Q: The target is a large polyvalent protein-associated domain-containing protein from Bacteroides: MNKMTKNNIAMINREPGFRYRLLSRLQSDCDYYLGNGNRCKKHLWAGDEQEQINLMIELHNSFGPDKKPEWLTMDEILEYRNKMVATT

The starting nanobody, numbered sequentially, is: QVKLEESGGGLVQAGGSLRLSCAASGSLSSTDSMGWFRQAPGKEREFVADIRLGTSYTYYADSVKGRFTIYRDNYKNTVYLQMNSLKPEDTAVYYCNALQKRGAALYWGQGTQVTVSS

A model of the two together, with the target as the first chain:
């Protein structure tokens, strides 16, 4: 179980607009990685599949129930995890 | 620093089209991506569309796929959002944004109102 990094703590404490925007950027990385990005982790914001997903989960969890992103669910983030991160 | 100026908003009937422009002043050399969010009354800002400046990769929210197109002018620091087949639920203030590569700085425009009447 990875602990939340100092960088991730800083990101989830940013204002809501920033957190929404970063989440959209992370999501687009995942779609690119799984499509035309040919699973190249250098295109991911975090540079690593597990770190990418961890940050998305932490950002999503940083919003209360009535403030969740209108365009992205936790189930969708977990599906990215299933497709991108090798099981151990 | 990057400053963003939106234009092109207005009142349009359902089924109509508008093109939003976001002109950037300053250097985009450290900018990762530019895009659009929108905010309807009583709601939070929601993602609409994004374009990566390095690769020109575009990404869209499901609610606008097939209707909206984001693109940039290669000769200007300007990003466009072509909005077709507009619906009343597209009514919102549209905000341009520029996400920086390092330090995760984020710049927002002042917003432009889009109102779609039935």
């Amino acid at each position: 179980m990875n602990k939340m990094t100092k960088n991730n703590i800083a990101m989830i404490n940013r204002e809501p607009g920033f957190r929404y925007r970063l989440l959209s950027r992370l999501q687009s990385d995942c779609d690119y990685y799984l499509g035309n990005g040919n699973r190249c982790k250098k295109h991911l914001w975090a540079g690593d599949e597990q770190e990418q997903i961890n940050l998305m989960i932490e950002l999503h969890n940083s919003f209360g129930p009535d403030k969740k992103p209108e365009w992205l669910t936790m189930d969708e983030i977990l599906e990215y995890r299933n497709k991108m991160v090798a099981t151990t | 620093q990057v400053k963003l100026e939106e234009s092109g908003g207005g009142l349009v009937q359902a089924g109509g089209s508008l093109r939003l422009s976001c002109a950037a002043s300053g250097s985009l050399s450290s900018t990762d991506s530019m895009g659009w969010f929108r905010q309807a009354p009583g709601k939070e800002r929601e993602f609409v569309a994004d374009i990566r400046l390095g690769t020109s990769y575009t990404y869209y929210a499901d609610s606008v796929k097939g209707r909206f197109t984001i693109y940039r002018d290669n000769y200007k620091n300007t990003v466009y959002l072509q909005m077709n087949s507009l619906k009343p639920e597209d009514t919102a203030v549209y905000y341009c944004n520029a996400l920086q590569k390092r330090g995760a700085a984020l710049y927002w425009g002042q917003g432009t109102q889009v109102t779609v009447s039935s």

A: All structures and binding changes here are computed predictions, not observations.

Q: The first mutant is Y57R/Y59D, in the binder's CDR2. Y57 rests on target Y32, while Y59 lies against target Q27, S28 and D31, hydrogen-bonding to Q27 and D31. Is it predicted to bind better?

A: No, far worse. R57 gains a salt bridge to target D29, but D59 reaches only S28, and the binder's framework loses contact with target W71. Aspartate probably cannot replace a broad ring, especially near acidic D31.

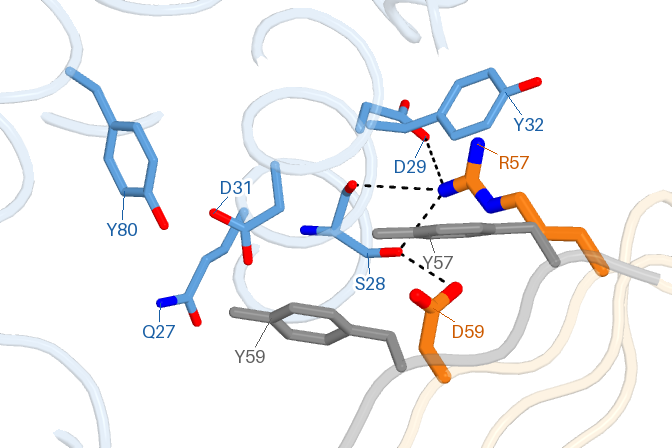
Y57R/Y59D near target Q27, S28, D29, D31 and Y32, with old side chains gray, new ones orange and target residues blue. Each close-up shows one of several predicted models, with close polar atoms joined by dashes; a bond that most other predictions lack is treated as absent in the text.

Q: Y57L/N97D changes the binder's ring on target Y32 and a CDR3 asparagine that hydrogen-bonds to target R21. How does predicted binding compare with the baseline, still the starting design?

A: It is much weaker. L57 still meets Y32, and D97 forms a salt bridge with R21, so the contacts explain little. Binder D50 already pairs with that arginine, and a second acid may be costly to bury.

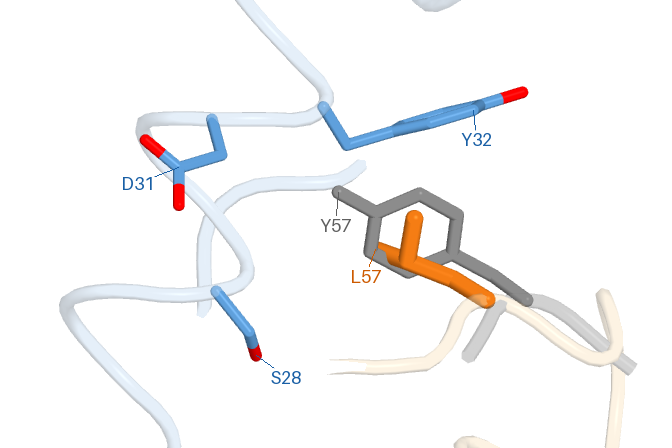
Y57L beside target S28, D31 and Y32.

Q: In the binder's CDR1, T31 has no steady contact and S33 hydrogen-bonds to target R21. True or false: T31I/S33D and the baseline are predicted to bind about equally?

A: False; the mutant binds better in the model and becomes the baseline. D33 takes over the salt bridge to target R25 from binder D32, while I31 makes no lasting contact. In CDR3, K101 gains a hydrogen bond to the backbone of target W45, and the backbone of A104 gains one to target R14. An acid may be better placed at 33, though neither change is tested alone.

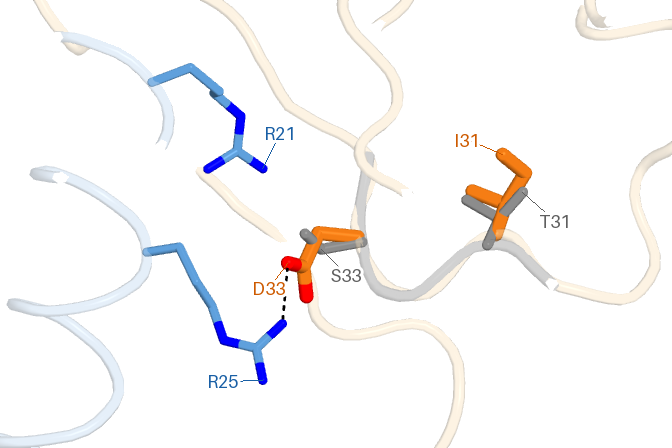
T31I/S33D with target R21 and R25.

Q: Binder N97 hydrogen-bonds to target R21, and A104 sits against target M11 and F18 besides bonding to R14. Does N97R/A104I sacrifice predicted strength?

A: Yes, a great deal, and no reliable bound structure emerges. Arginine would bring positive charge up against R21, and isoleucine may be too bulky for alanine's place.

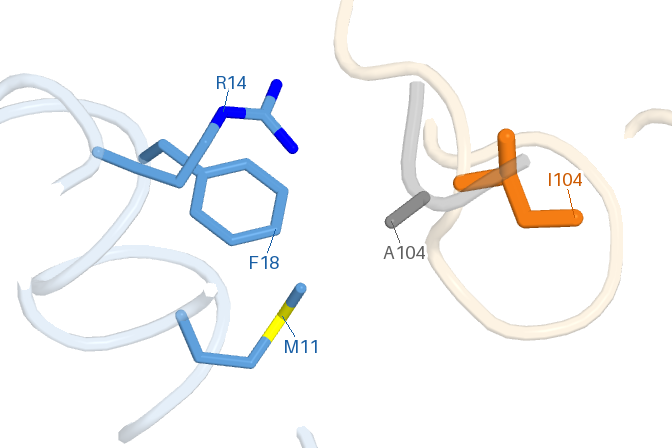
A104I overlaid on the baseline's pose, near target M11, R14 and F18.

Q: D50V/R52K alters two CDR2 salt bridges, binder D50 to target R21 and binder R52 to target D29. R52 also lies along target R25. Does the model favor it?

A: No, it fares far worse, and its placement is uncertain. Valine cannot balance R21's charge. Lysine stays positive but lacks arginine's flat, multiply bonding tip, so either change could be responsible.

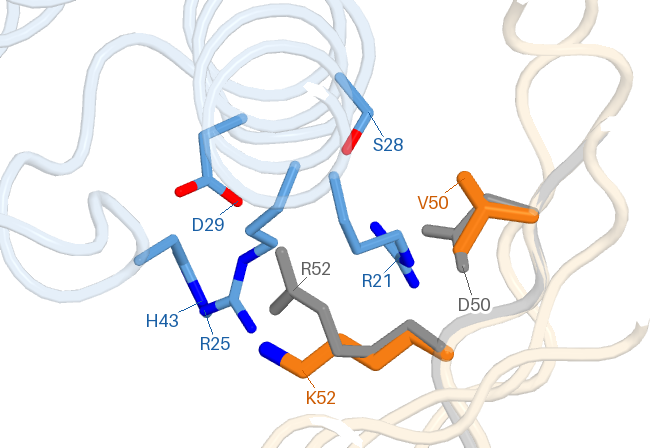
D50V/R52K overlaid on the baseline's pose, among target R21, R25, S28 and D29.

Q: Binder D32 now only grazes target R25, and binder Q100 hardly reaches target W45. How is D32N/Q100D expected to bind?

A: Far more weakly than the baseline, with no dependable docking. Such marginal contacts do not explain the loss. These residues might help shape their loops.

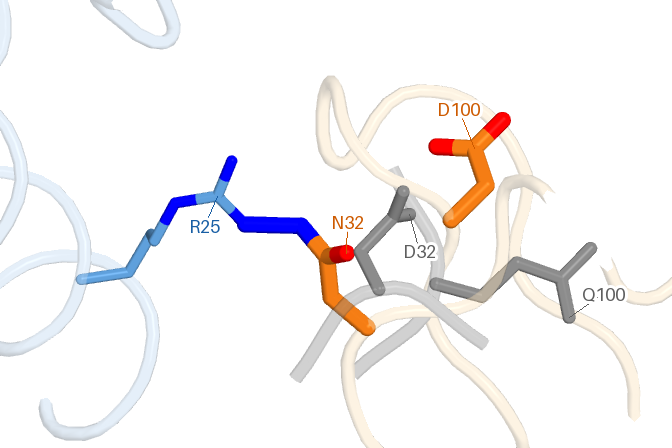
D32N/Q100D with target R25.

Q: In S30G/L106V, binder S30 has no stable contact, while L106 in CDR3 presses against target F18 and R21. Is it true that predicted binding stays about the same?

A: No, it improves, and both changes join the baseline. G30 stays clear of the target and V106 keeps both contacts. Binder W108 now reaches target R21, while D33 packs less against target R25 but keeps its salt bridge. The shorter valine may let this face settle closer, although glycine could also help by relaxing CDR1.

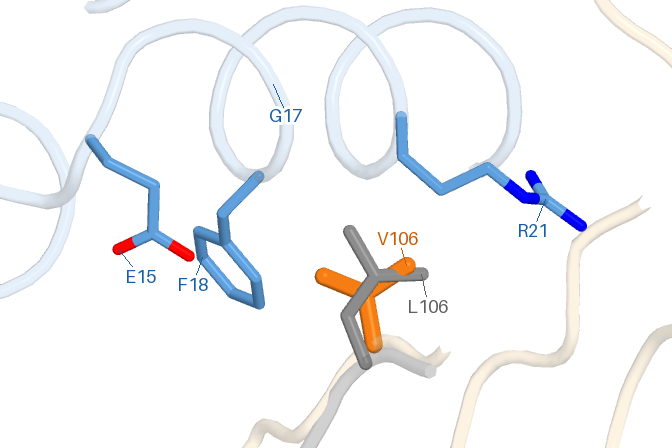
L106V beside target G17, F18 and R21.

Q: Binder D33 pairs with target R25. Binder Y59 covers target Q27, S28 and D31, now hydrogen-bonding to Q27 and Y80. Does D33G/Y59L cost binding strength?

A: Yes, the predicted loss is large. G33 merely brushes target R21, and L59 retains only S28. Giving up a salt bridge and the tyrosine's hydrogen bonds together is the likely cause.

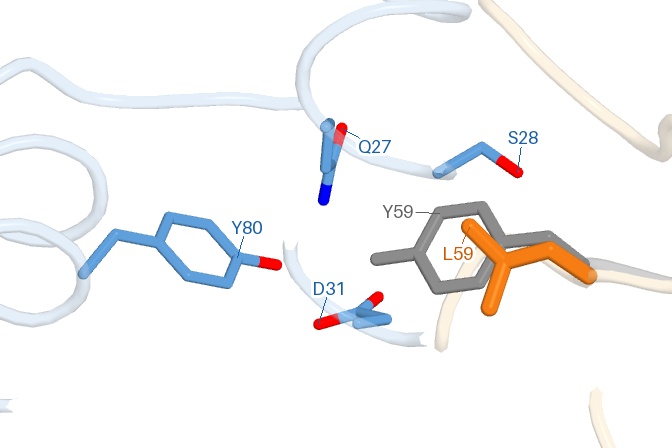
Y59L near target Q27, S28, D31 and Y80.

Q: Binder L99 nestles among target R21, R25 and W45, and its neighbor Q100 just skims W45. Is L99Y/Q100L predicted to bind better?

A: No, much worse, and the model cannot place it with confidence. Tyrosine may overfill a space suited to leucine, though losing the polar Q100 could matter too.

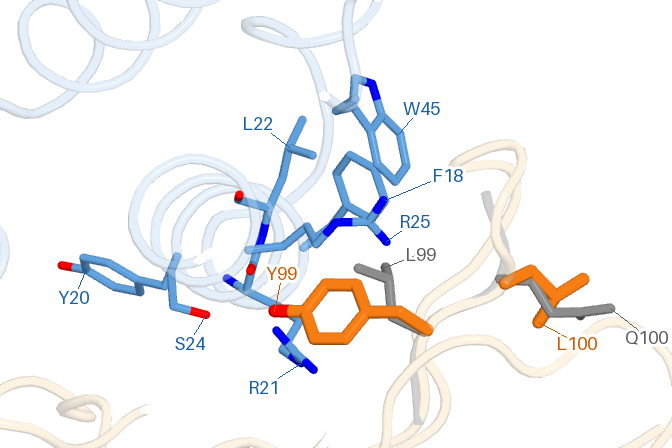
L99Y/Q100L overlaid on the baseline's pose, near target R21, R25 and W45.

Q: Binder R52 lies along target R25, hydrogen-bonds to S28 and pairs with D29. Binder T55 is at the fringe of target Y32. How does R52N/T55Y compare with the baseline?

A: Predicted binding is far weaker, with no settled pose. Asparagine is short and neutral, so it presumably cannot stand in for arginine, and a ring at 55 could add crowding.

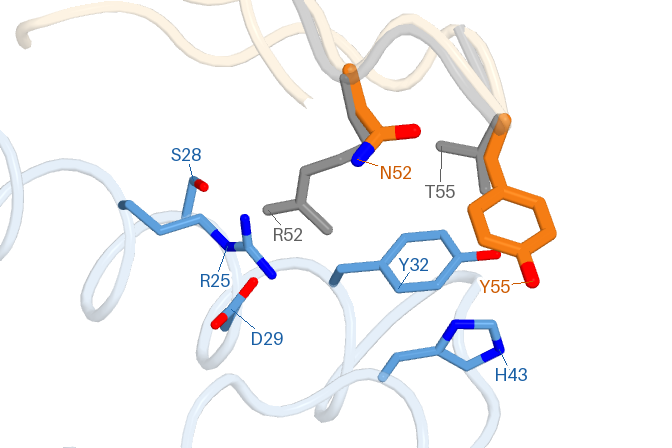
R52N/T55Y overlaid on the baseline's pose, near target R25, S28, D29 and Y32.

Q: Y57P/Y59F replaces two binder tyrosines. Y57 rests on target Y32 and hydrogen-bonds to D31, while Y59 bonds to target Q27 and Y80. True or false: predicted binding is about equal?

A: False; it is worse, though by less than the earlier losses. P57 still touches Y32, F59 packs against target S28 and Y32, and binder D33 gains a salt bridge to target R21. The tyrosines' hydrogen bonds are gone, which probably accounts for the drop, while the remaining ring may cushion it.

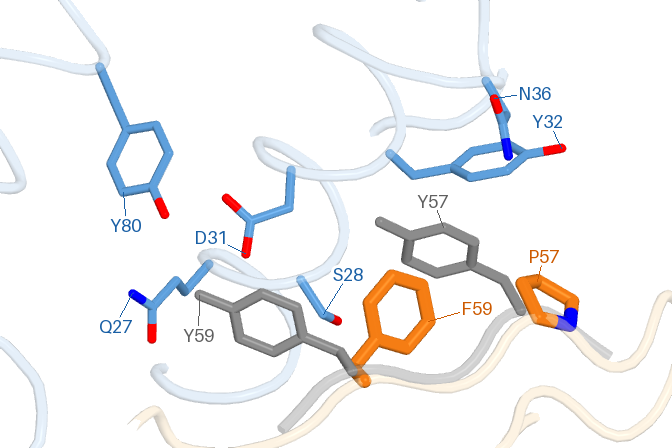
Y57P/Y59F near target Q27, S28, D31, Y32 and Y80.

Q: Y57G/V106A trims binder Y57, which contacts target D31 and Y32, and V106, which contacts target F18 and R21. Is strength sacrificed in the model?

A: Yes, severely, and no convincing complex forms. Two separate patches probably lose packing at once. Valine served in place of leucine at 106, but alanine may be too small.

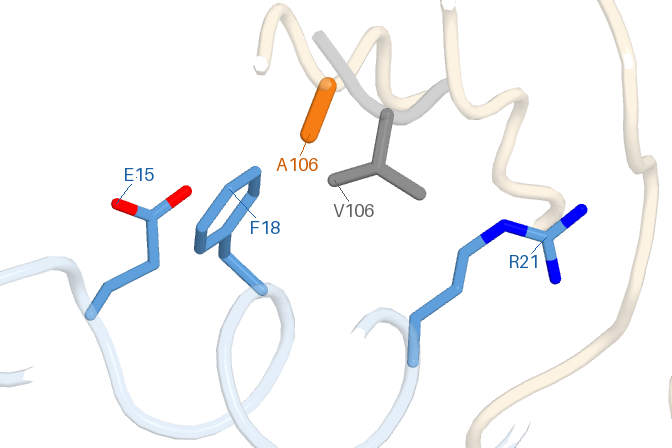
V106A beside target E15, F18 and R21.

Q: D33V/Y57L changes the binder's acid facing target R25 and its tyrosine on target D31 and Y32. Is binding predicted to improve?

A: No, it is far worse, and the binding arrangement is unresolved. Both new side chains are nonpolar, so neither the salt bridge nor the hydrogen bond could survive, which plausibly explains the loss.

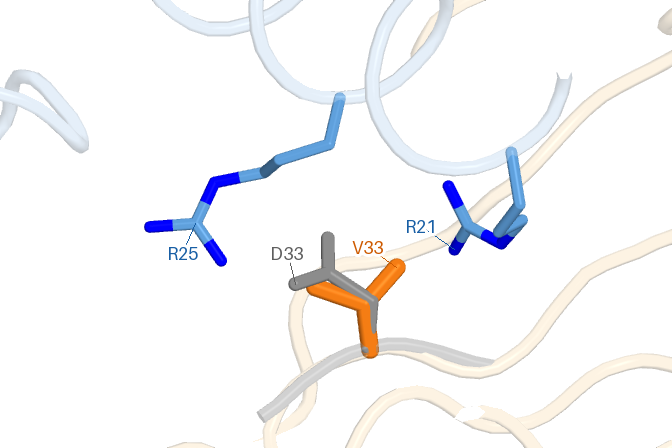
D33V overlaid on the baseline's pose, near target R21 and R25.

Q: Binder Y59 hydrogen-bonds to target Q27 and Y80, and binder N97 to target R21. What is the prediction for Y59E/N97L?

A: It binds much more weakly than the baseline, without a trustworthy pose. Glutamate would put negative charge near target D31, as aspartate did, and leucine's side chain cannot hydrogen-bond to R21. Either could be at fault.

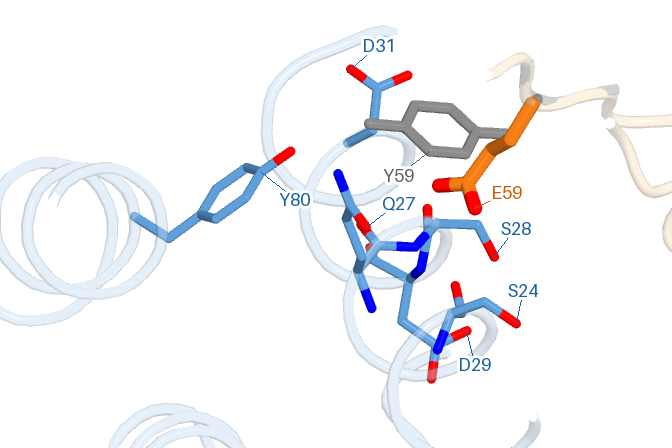
Y59E overlaid on the baseline's pose, near target Q27, S28, D31 and Y80.

Q: Binder D32 lightly touches target R25, and binder L99 fits among target R21, R25 and W45. Does the claim hold that D32Q/L99I binds about as well as the baseline?

A: No, it is predicted to bind far worse, and its position is unclear. Isoleucine branches closer to the backbone than leucine and may fit poorly. This is also the second loss involving removal of the acid at 32, so that charge might matter despite its slight contact.

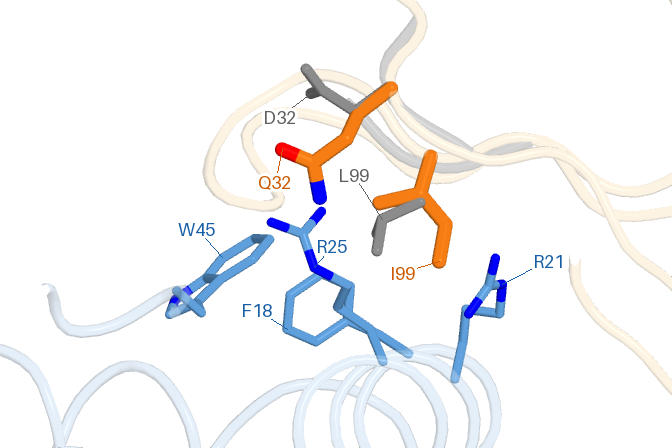
D32Q/L99I overlaid on the baseline's pose, near target R21, R25 and W45.

Q: D33S/Y59F restores serine where binder D33 pairs with target R25, and removes the hydroxyl from binder Y59, which bonds to target Q27 and Y80. Does predicted strength suffer?

A: Yes, greatly, with no credible docking. F59 accompanied a milder loss when D33 was present, which suggests that the acid matters, although that mutant also differed at 57.

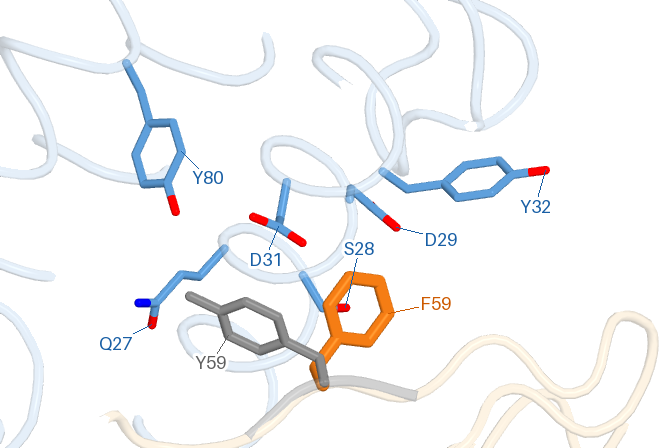
Y59F overlaid on the baseline's pose, near target Q27, S28, D31 and Y80.

Q: Which design comes out best?

A: The one carrying S30G/T31I/S33D/L106V, which has a confidently modelled interface and is predicted to bind far better than the start: QVKLEESGGGLVQAGGSLRLSCAASGSLSGIDDMGWFRQAPGKEREFVADIRLGTSYTYYADSVKGRFTIYRDNYKNTVYLQMNSLKPEDTAVYYCNALQKRGAAVYWGQGTQVTVSS

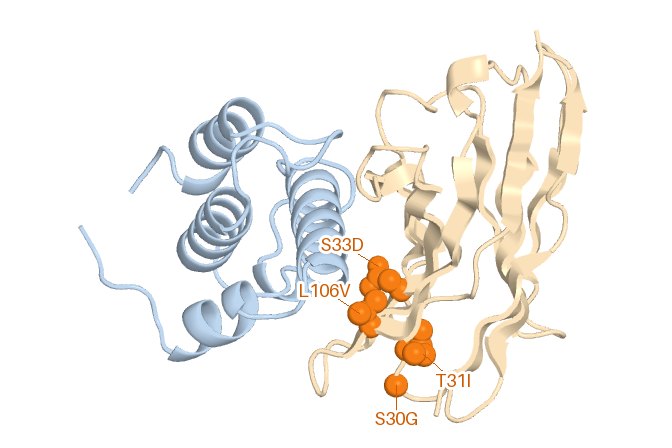
The final complex, with the target pale blue, the binder pale orange and side chains that differ from the start as orange spheres.

Q: What does this target want from a binder?

A: The predictions favor matching the charges along the target's helix from R21 to D29. Binder D50 meets R21, D33 meets R25 and R52 meets D29, with neutral N97 also bonding to R21. Tyrosines at binder positions 57 and 59 supply both packing and hydrogen bonds around target Q27, D31, Y32 and Y80.

In CDR3, they favor modest nonpolar side chains: L99 by target W45, A104 by M11 and F18, and V106 by F18 and R21. The binder's framework contributes too, with F37 and F47 against target S24 and W71, E44 paired with K67, and W108 on G17 and R21.

Changes were always paired, so individual blame is uncertain. Still, the predictions argue against removing the acids at binder positions 32, 33 and 50, replacing R52 or either tyrosine, putting charge at 59 or 97, and adding bulk at 99 or 104.